# Side-chain changes in a minibinder against a DUF1330 protein

The target, a DUF1330 domain-containing protein from Mesorhizobium: MHLVQILLPRSDNAGEPFAKEDFDRVKDELANTFKGVTAYFRTPAEGVWREGKESDMDEIVIFEVMTEEVDLPDWRRRRAELERRFRQDEIIIRYLPIALV

The starting binder, 92 residues long: GKKREPSFFDIEVTVTDPDGAREYVSALFPLESVEEVRRMALYLAKRGAASLGVVLDVESLPFDDPDDVYLAMTQELPNGILSVEIRVRLRR

Predicted structure:
Amino acid sequence: MHLVQILLPRSDNAGEPFAKEDFDRVKDELANTFKGVTAYFRTPAEGVWREGKESDMDEIVIFEVMTEEVDLPDWRRRRAELERRFRQDEIIIRYLPIALV
Amino acid sequence: GKKREPSFFDIEVTVTDPDGAREYVSALFPLESVEEVRRMALYLAKRGAASLGVVLDVESLPFDDPDDVYLAMTQELPNGILSVEIRVRLRR
Repeated sequence: MHLVQILLPRSDNAGEPFAKEDFDRVKDELANTFKGVTAYFRTPAEGVWREGKESDMDEIVIFEVMTEEVDLPDWRRRRAELERRFRQDEIIIRYLPIALV
Repeated sequence: GKKREPSFFDIEVTVTDPDGAREYVSALFPLESVEEVRRMALYLAKRGAASLGVVLDVESLPFDDPDDVYLAMTQELPNGILSVEIRVRLRR
């Protein structure tokens, strides 16, 4: 069993936030292929906006899926597709072994 | 529990600490029983709190029907109140 983590930007390279629907589509696609998906969106402490739009500055969205095996060719294709959709030169997809109780 | 085809449940958790820092967790899982839904929702709430450095002190979630759930709870911390909201919705 492996945990796969996908790190996506909250905002495009011009600083405009991606729409919630962009992340909802990623969630739906991963859930249809894997046994569930979790996405984490963190907002910094109240009352202080980080250099511009508070909710999207300096933050990433982390998507997690669990899979028995990590099909590297498939994940490289998914990474390339996500790089195009989120207009990134390179996104991080990482994985680690896990055990379920 | 019942033997049935898994149904997808949308689970959303928002944890807000006293300083206004927030973790929003959005998940979609195929689950087979209310017990599994409770366990997953509690796990995600604990994960959301842990990402803000808080150990959530909740043992179980009080719902019997997982199809449309809203729960709001709080936990006292030395520096104020932690707020947790949990929403569960059956997806078709």

All structures and binding effects here are computed, not measured, and may be mistaken.

The site centres on a target strand running from G36 to P44, with which the binder's second strand pairs through backbone hydrogen bonds. On one face of the joined sheet, binder side chains meet a target helix carrying K27, D28 and A31. On the other, they meet target T38, Y40 and R42. Each step changes the current lead, initially the starting binder.

## Step 1: L28→D

Binder L28, on the pairing strand, rests against target K27 and A31 and bonds to V37 backbone to backbone. Predicted binding is far worse than for the current lead. No reliable bound arrangement emerges, probably because a carboxylate cannot replace leucine's nonpolar contact, even near a lysine.

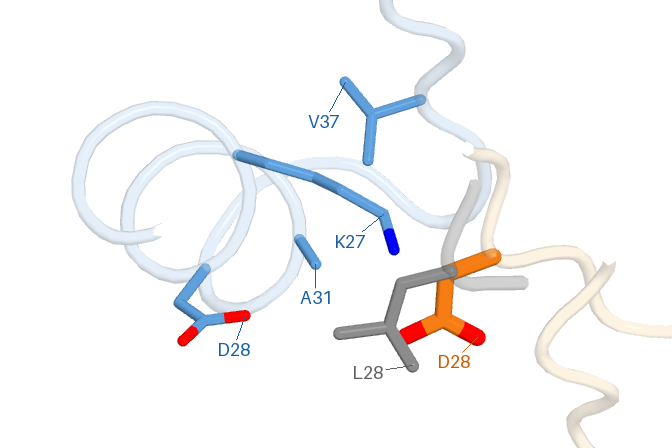
L28→D, with the old side chain gray, the new one orange, and target K27, D28, A31 and V37 blue. In every panel, a dashed line is a polar contact in that particular model; the text goes by what most predictions agree on, which may be fewer bonds.

## Step 2: R22→L

Binder R22, early in the same strand, shares a backbone hydrogen bond with target T43. In the leucine variant, the modelled interaction is preserved. The bond remains, and added side-chain contact with T43 brings no evident benefit.

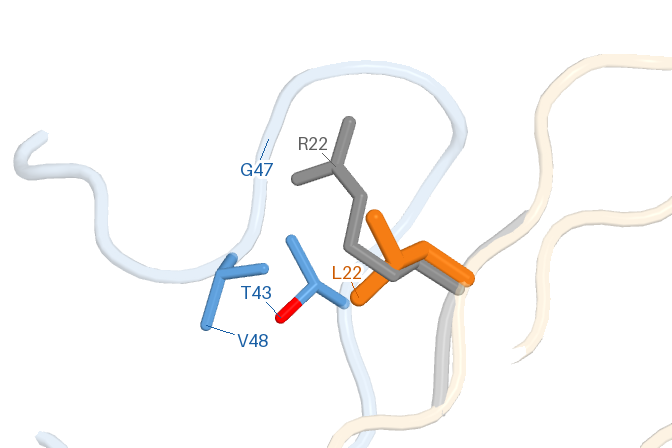
R22→L beside target T43, G47 and V48.

## Step 3: G20→K

Binder G20, also on the pairing strand, only grazes target P44, A45 and E46. The affinity expected with lysine trails far behind the current lead's. The variant has no dependable placement, which suggests that the position needs glycine's small size or backbone freedom.

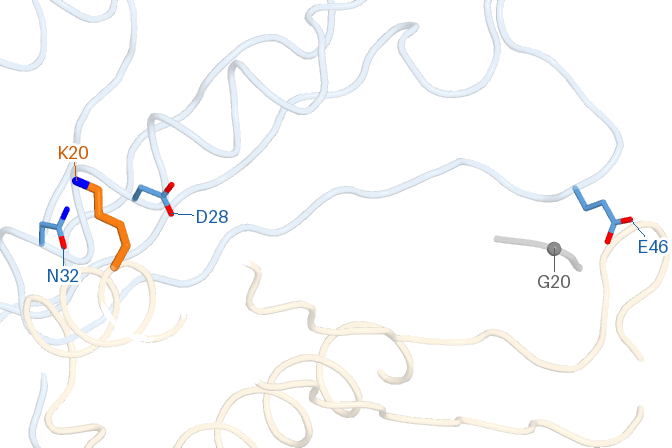
G20→K laid onto the earlier design's pose, with target D28, N32 and E46.

## Step 4: S26→V

Binder S26, mid-strand, hydrogen-bonds to target K27 and pairs with the backbone of A39. I'd call valine a predicted loss for binding. It keeps the pairing and leans on A39, but has no hydroxyl to offer K27, the likely cost.

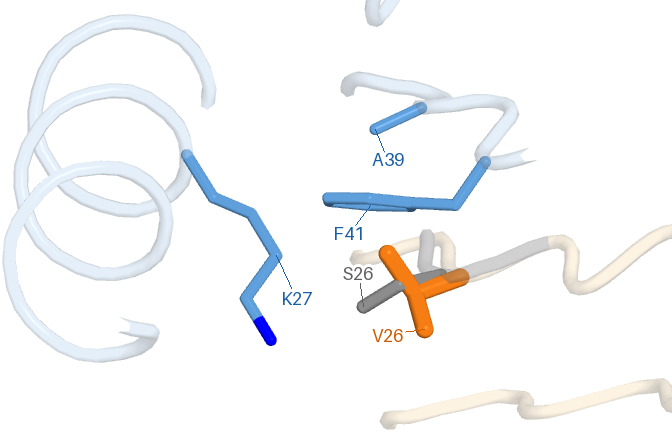
S26→V with target K27, A39 and F41.

## Step 5: R22→H

Histidine replaces binder R22, the backbone partner of target T43. Against the current lead, computed binding is equivalent. Histidine keeps that bond and touches T43, while binder R47 loses its hydrogen bond to target Y40. The backbone appears to matter most at position 22.

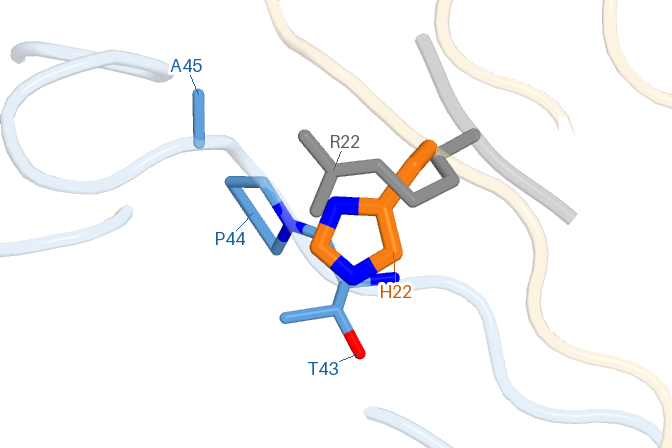
R22→H near target T43, P44 and A45.

## Step 6: F29→W

Binder F29, late in the pairing strand, lies against target G36 and V37. With tryptophan, the predicted interaction holds at about the same strength. The larger ring also reaches target K35 and M66, hydrogen bonds form to T38 and the V37 backbone, and binder E12 gains a salt bridge to target K20. The contacts do not explain why these additions bring no advantage.

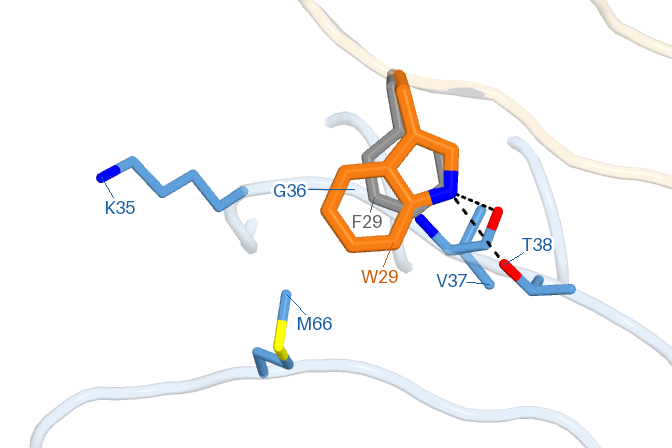
F29→W among target K35, G36, V37, T38 and M66.

## Step 7: R47→F

From the binder's first helix, R47 lies against target Y40, hydrogen-bonds to it and forms a salt bridge with E64. The affinity predicted with phenylalanine roughly equals the current lead's. Only the packing against Y40 survives, while binder E12 gains a bridge to target K20. Arginine's polar contacts may be dispensable, or the new bridge may compensate.

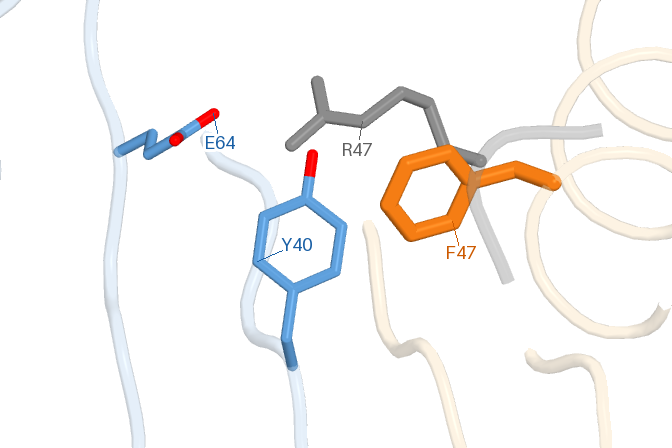
R47→F facing target Y40 and E64.

## Step 8: Y24→I

Binder Y24, on the pairing strand, meets target F41 through both backbone and side chain. I'd call isoleucine neutral for predicted binding. The backbone bond persists, the packing goes, and binder R91 no longer sits near the like charge of target K27. The aromatic ring seems inessential.

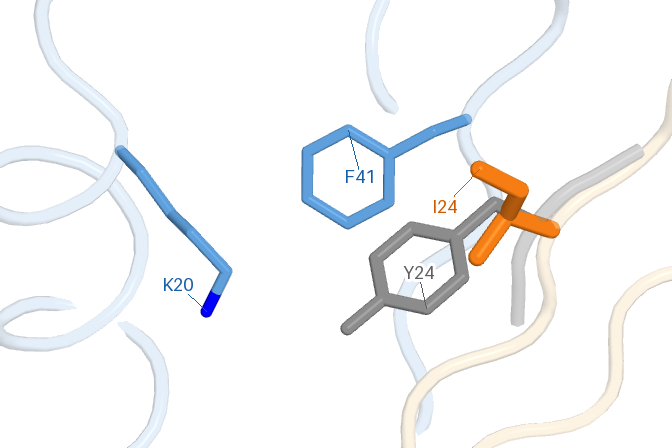
Y24→I with target K20 and F41.

## Step 9: R22→I

Binder R22, bonded to the backbone of target T43, becomes a branched, nonpolar residue. Modelled binding comes out level with the current lead. Isoleucine keeps just the backbone bond, further suggesting that this side chain contributes little.

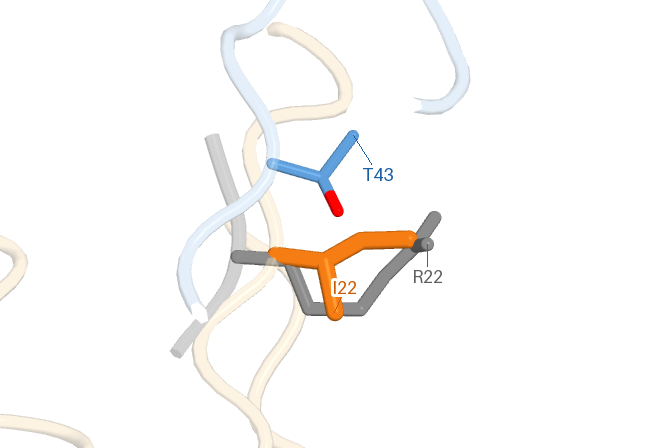
R22→I opposite target T43.

## Step 10: S26→F

A large ring replaces binder S26, the partner of target K27 and A39. In this variant, the predicted interaction is greatly weakened. No trustworthy complex results. Like valine, phenylalanine cannot hydrogen-bond to K27 through its side chain, and its bulk probably also crowds the paired strands.

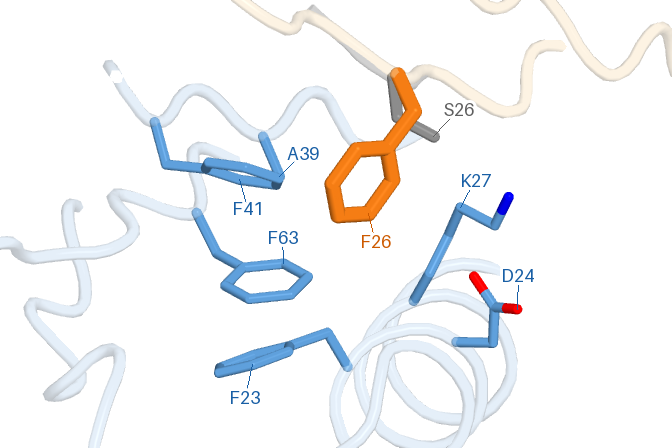
S26→F amid target F23, D24, K27, A39, F41 and F63.

## Step 11: P30→L

Binder P30, toward the strand's end, rests against target K35. The affinity expected with leucine far exceeds that of the current lead, and the change is carried forward. L30 keeps the contact and adds a backbone hydrogen bond with K35, which binder F8 now touches too. Proline lacks an amide hydrogen, so replacing it plausibly lets the strand pairing extend.

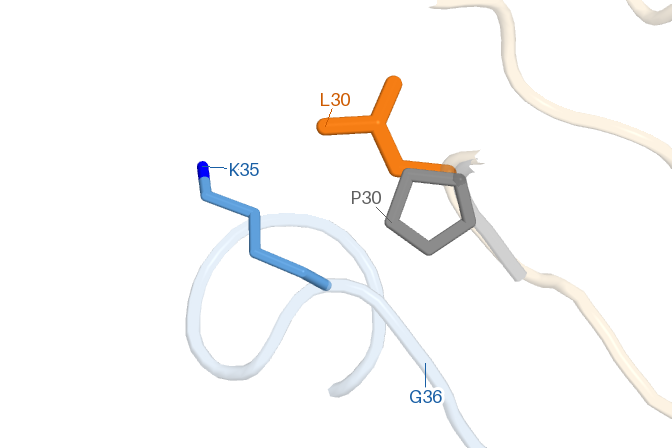
P30→L beside target K35 and G36.

## Step 12: A27→Y

Binder A27 sets its methyl group against target T38 on the neighbouring strand. I'd call tyrosine a heavy loss for predicted binding. The binder can no longer be placed with confidence, probably because the space suits only a small side chain.

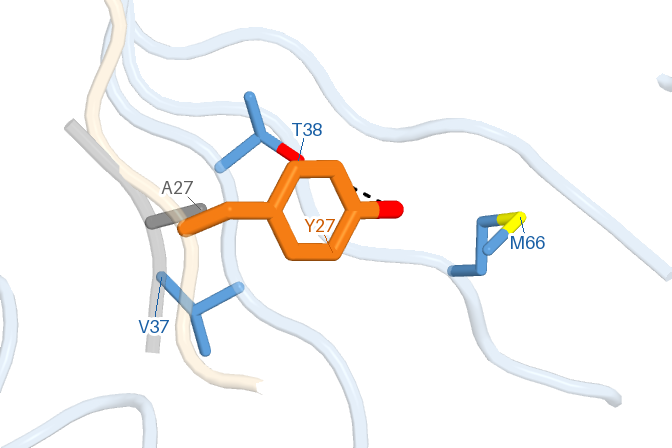
A27→Y with target V37, T38 and M66.

## Step 13: E23→D

Binder E23, on the pairing strand, lies along target R42 and forms a salt bridge with it. Compared with the current lead, aspartate is computed to bind worse. The bridge remains but the packing disappears, so the shorter side chain may fit the arginine less well.

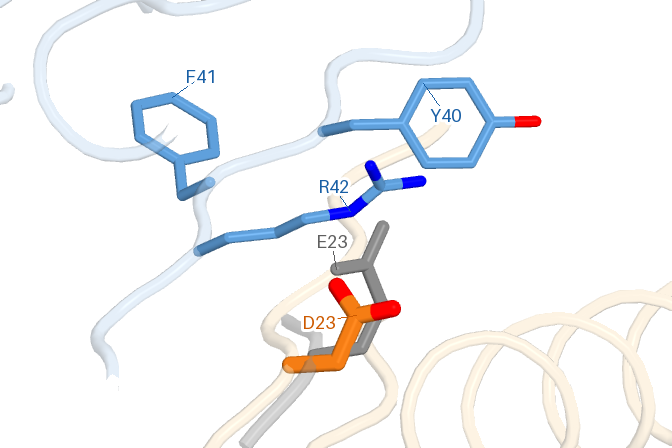
E23→D near target Y40, F41 and R42.

## Step 14: S26→D

Binder S26, hydrogen-bonded to target K27 and the A39 backbone, becomes acidic. In this variant, the modelled interaction is strengthened, and the change joins P30→L in the current lead. D26 keeps the backbone bond, lies against K27 and forms salt bridges with target K20 and K27. Their attraction apparently outweighs repulsion from nearby target D24.

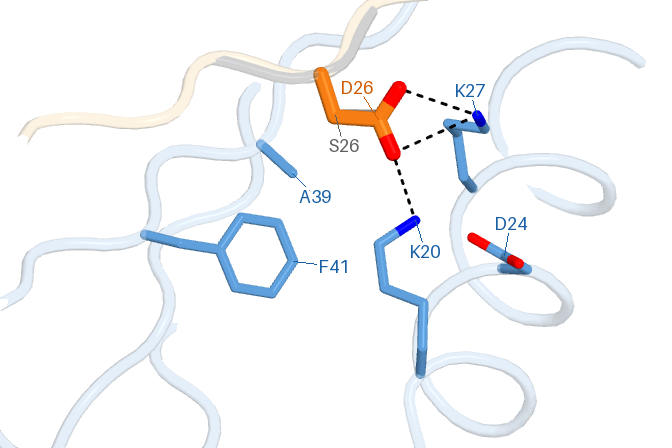
S26→D among target K20, D24, K27, A39 and F41.

## Step 15: G20→I

Binder G20 now lightly brushes target P44 and A45. The affinity predicted with isoleucine falls far short of the current lead's. As with lysine, no convincing complex emerges. Such different side chains faring alike points to limited room or backbone geometry rather than charge.

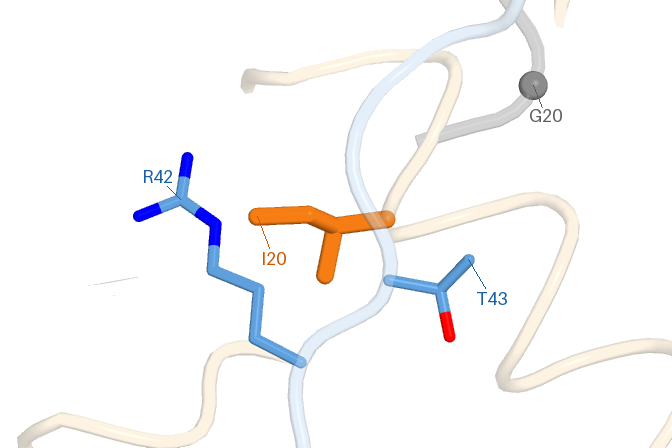
G20→I laid onto the earlier design's pose, with target R42 and T43.

## Step 16: F8→V

F8, on the binder's first strand, covers target A31 and K35. I'd call valine a major setback for expected binding. It makes no lasting target contact, and binder F29 loses touch with target V37, although binder R91 also leaves the like-charged target K27. The ring's reach probably secures this end of the interface.

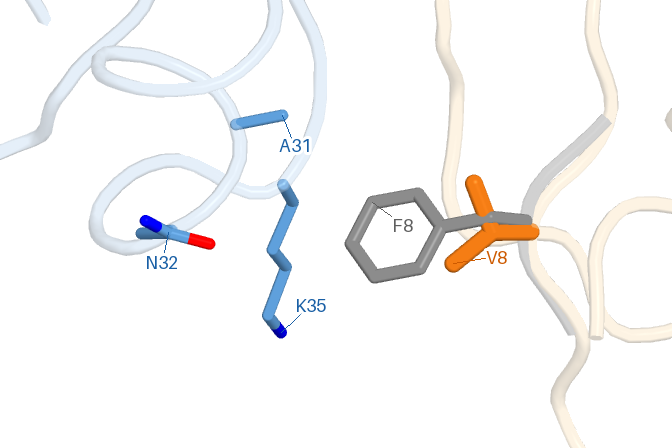
F8→V with target A31, N32 and K35.

## Step 17: S60→G

Binder S60 sits in a loop with no persistent target contact. Predicted binding with glycine matches the current lead's. Glycine makes no contact either, so the position is presumably too remote to matter.

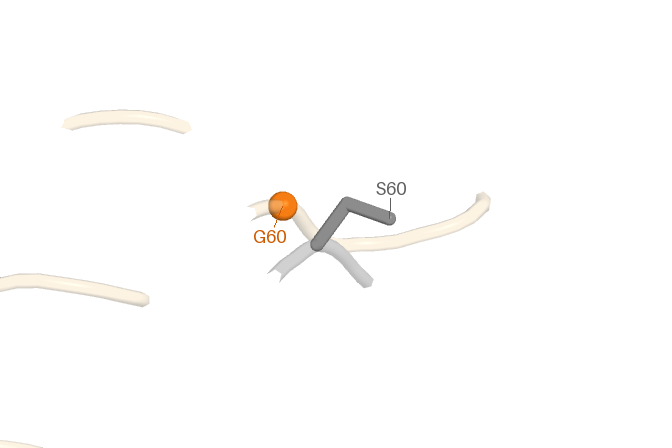
S60→G, with no target residue close enough to draw.

## Step 18: A27→R

A long, charged side chain replaces binder A27, which abuts target T38. In this variant, the computed interaction is severely weakened. Its bound position is uncertain, as with tyrosine, and crowding is again the likely cause.

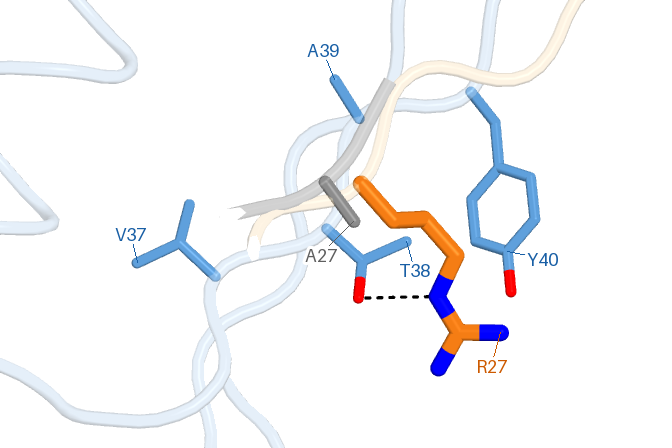
A27→R beside target V37, T38, A39 and Y40.

## Step 19: E23→V

In the current lead, binder E23 only skims target Y40, F41 and R42. The affinity expected with valine about equals the lead's. Its contacts are just as faint, so the charge seems unnecessary here. Valine suits strands and aspartate does so poorly, which may explain their different outcomes, though they are tested on different leads.

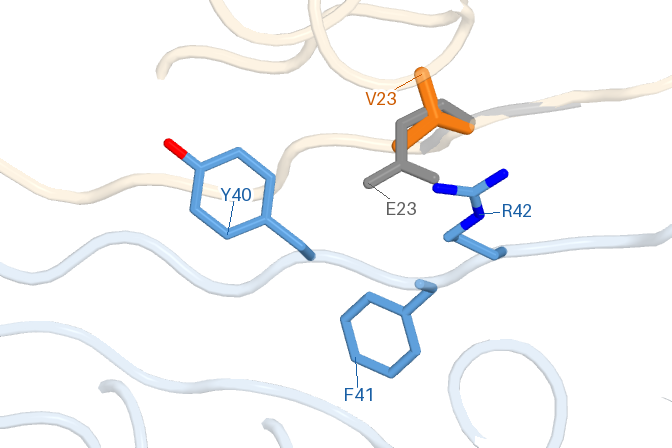
E23→V with target Y40, F41 and R42.

## The final design: S26→D + P30→L

The best design overall, predicted to bind far better than the start, is: GKKREPSFFDIEVTVTDPDGAREYVDALFLLESVEEVRRMALYLAKRGAASLGVVLDVESLPFDDPDDVYLAMTQELPNGILSVEIRVRLRR

Its interface is modelled with confidence, with backbone pairing that stretches from target K35 to T43.

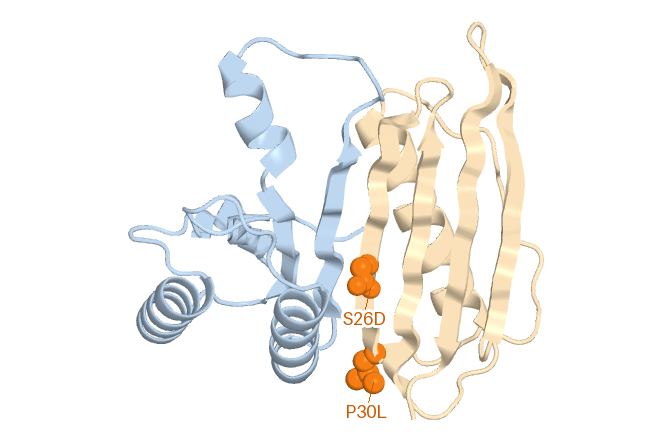
The whole final complex, target pale blue and binder pale orange, with the side chains from S26→D + P30→L as orange spheres.

## What this target wants from a binder

The predictions favor a binder strand whose positions 22, 24, 26, 28 and 30 pair with the backbone of target T43, F41, A39, V37 and K35. Position 30 does much better with leucine than proline, probably because its backbone can then donate a hydrogen bond. Position 26 prefers a small polar residue to a nonpolar one, and the best of those tried is aspartate, facing target K20 and K27.

They also favor large hydrophobic side chains at binder positions 8 and 28, against target A31 and the neighbouring lysines, together with glycine at 20 and alanine at 27. They disfavor bulk at 20, 26 or 27, a shortened side chain at 8, and aspartate at 23 or 28. Binder positions 22, 24, 29, 47 and 60 tolerate the replacements tried, without predicted gain.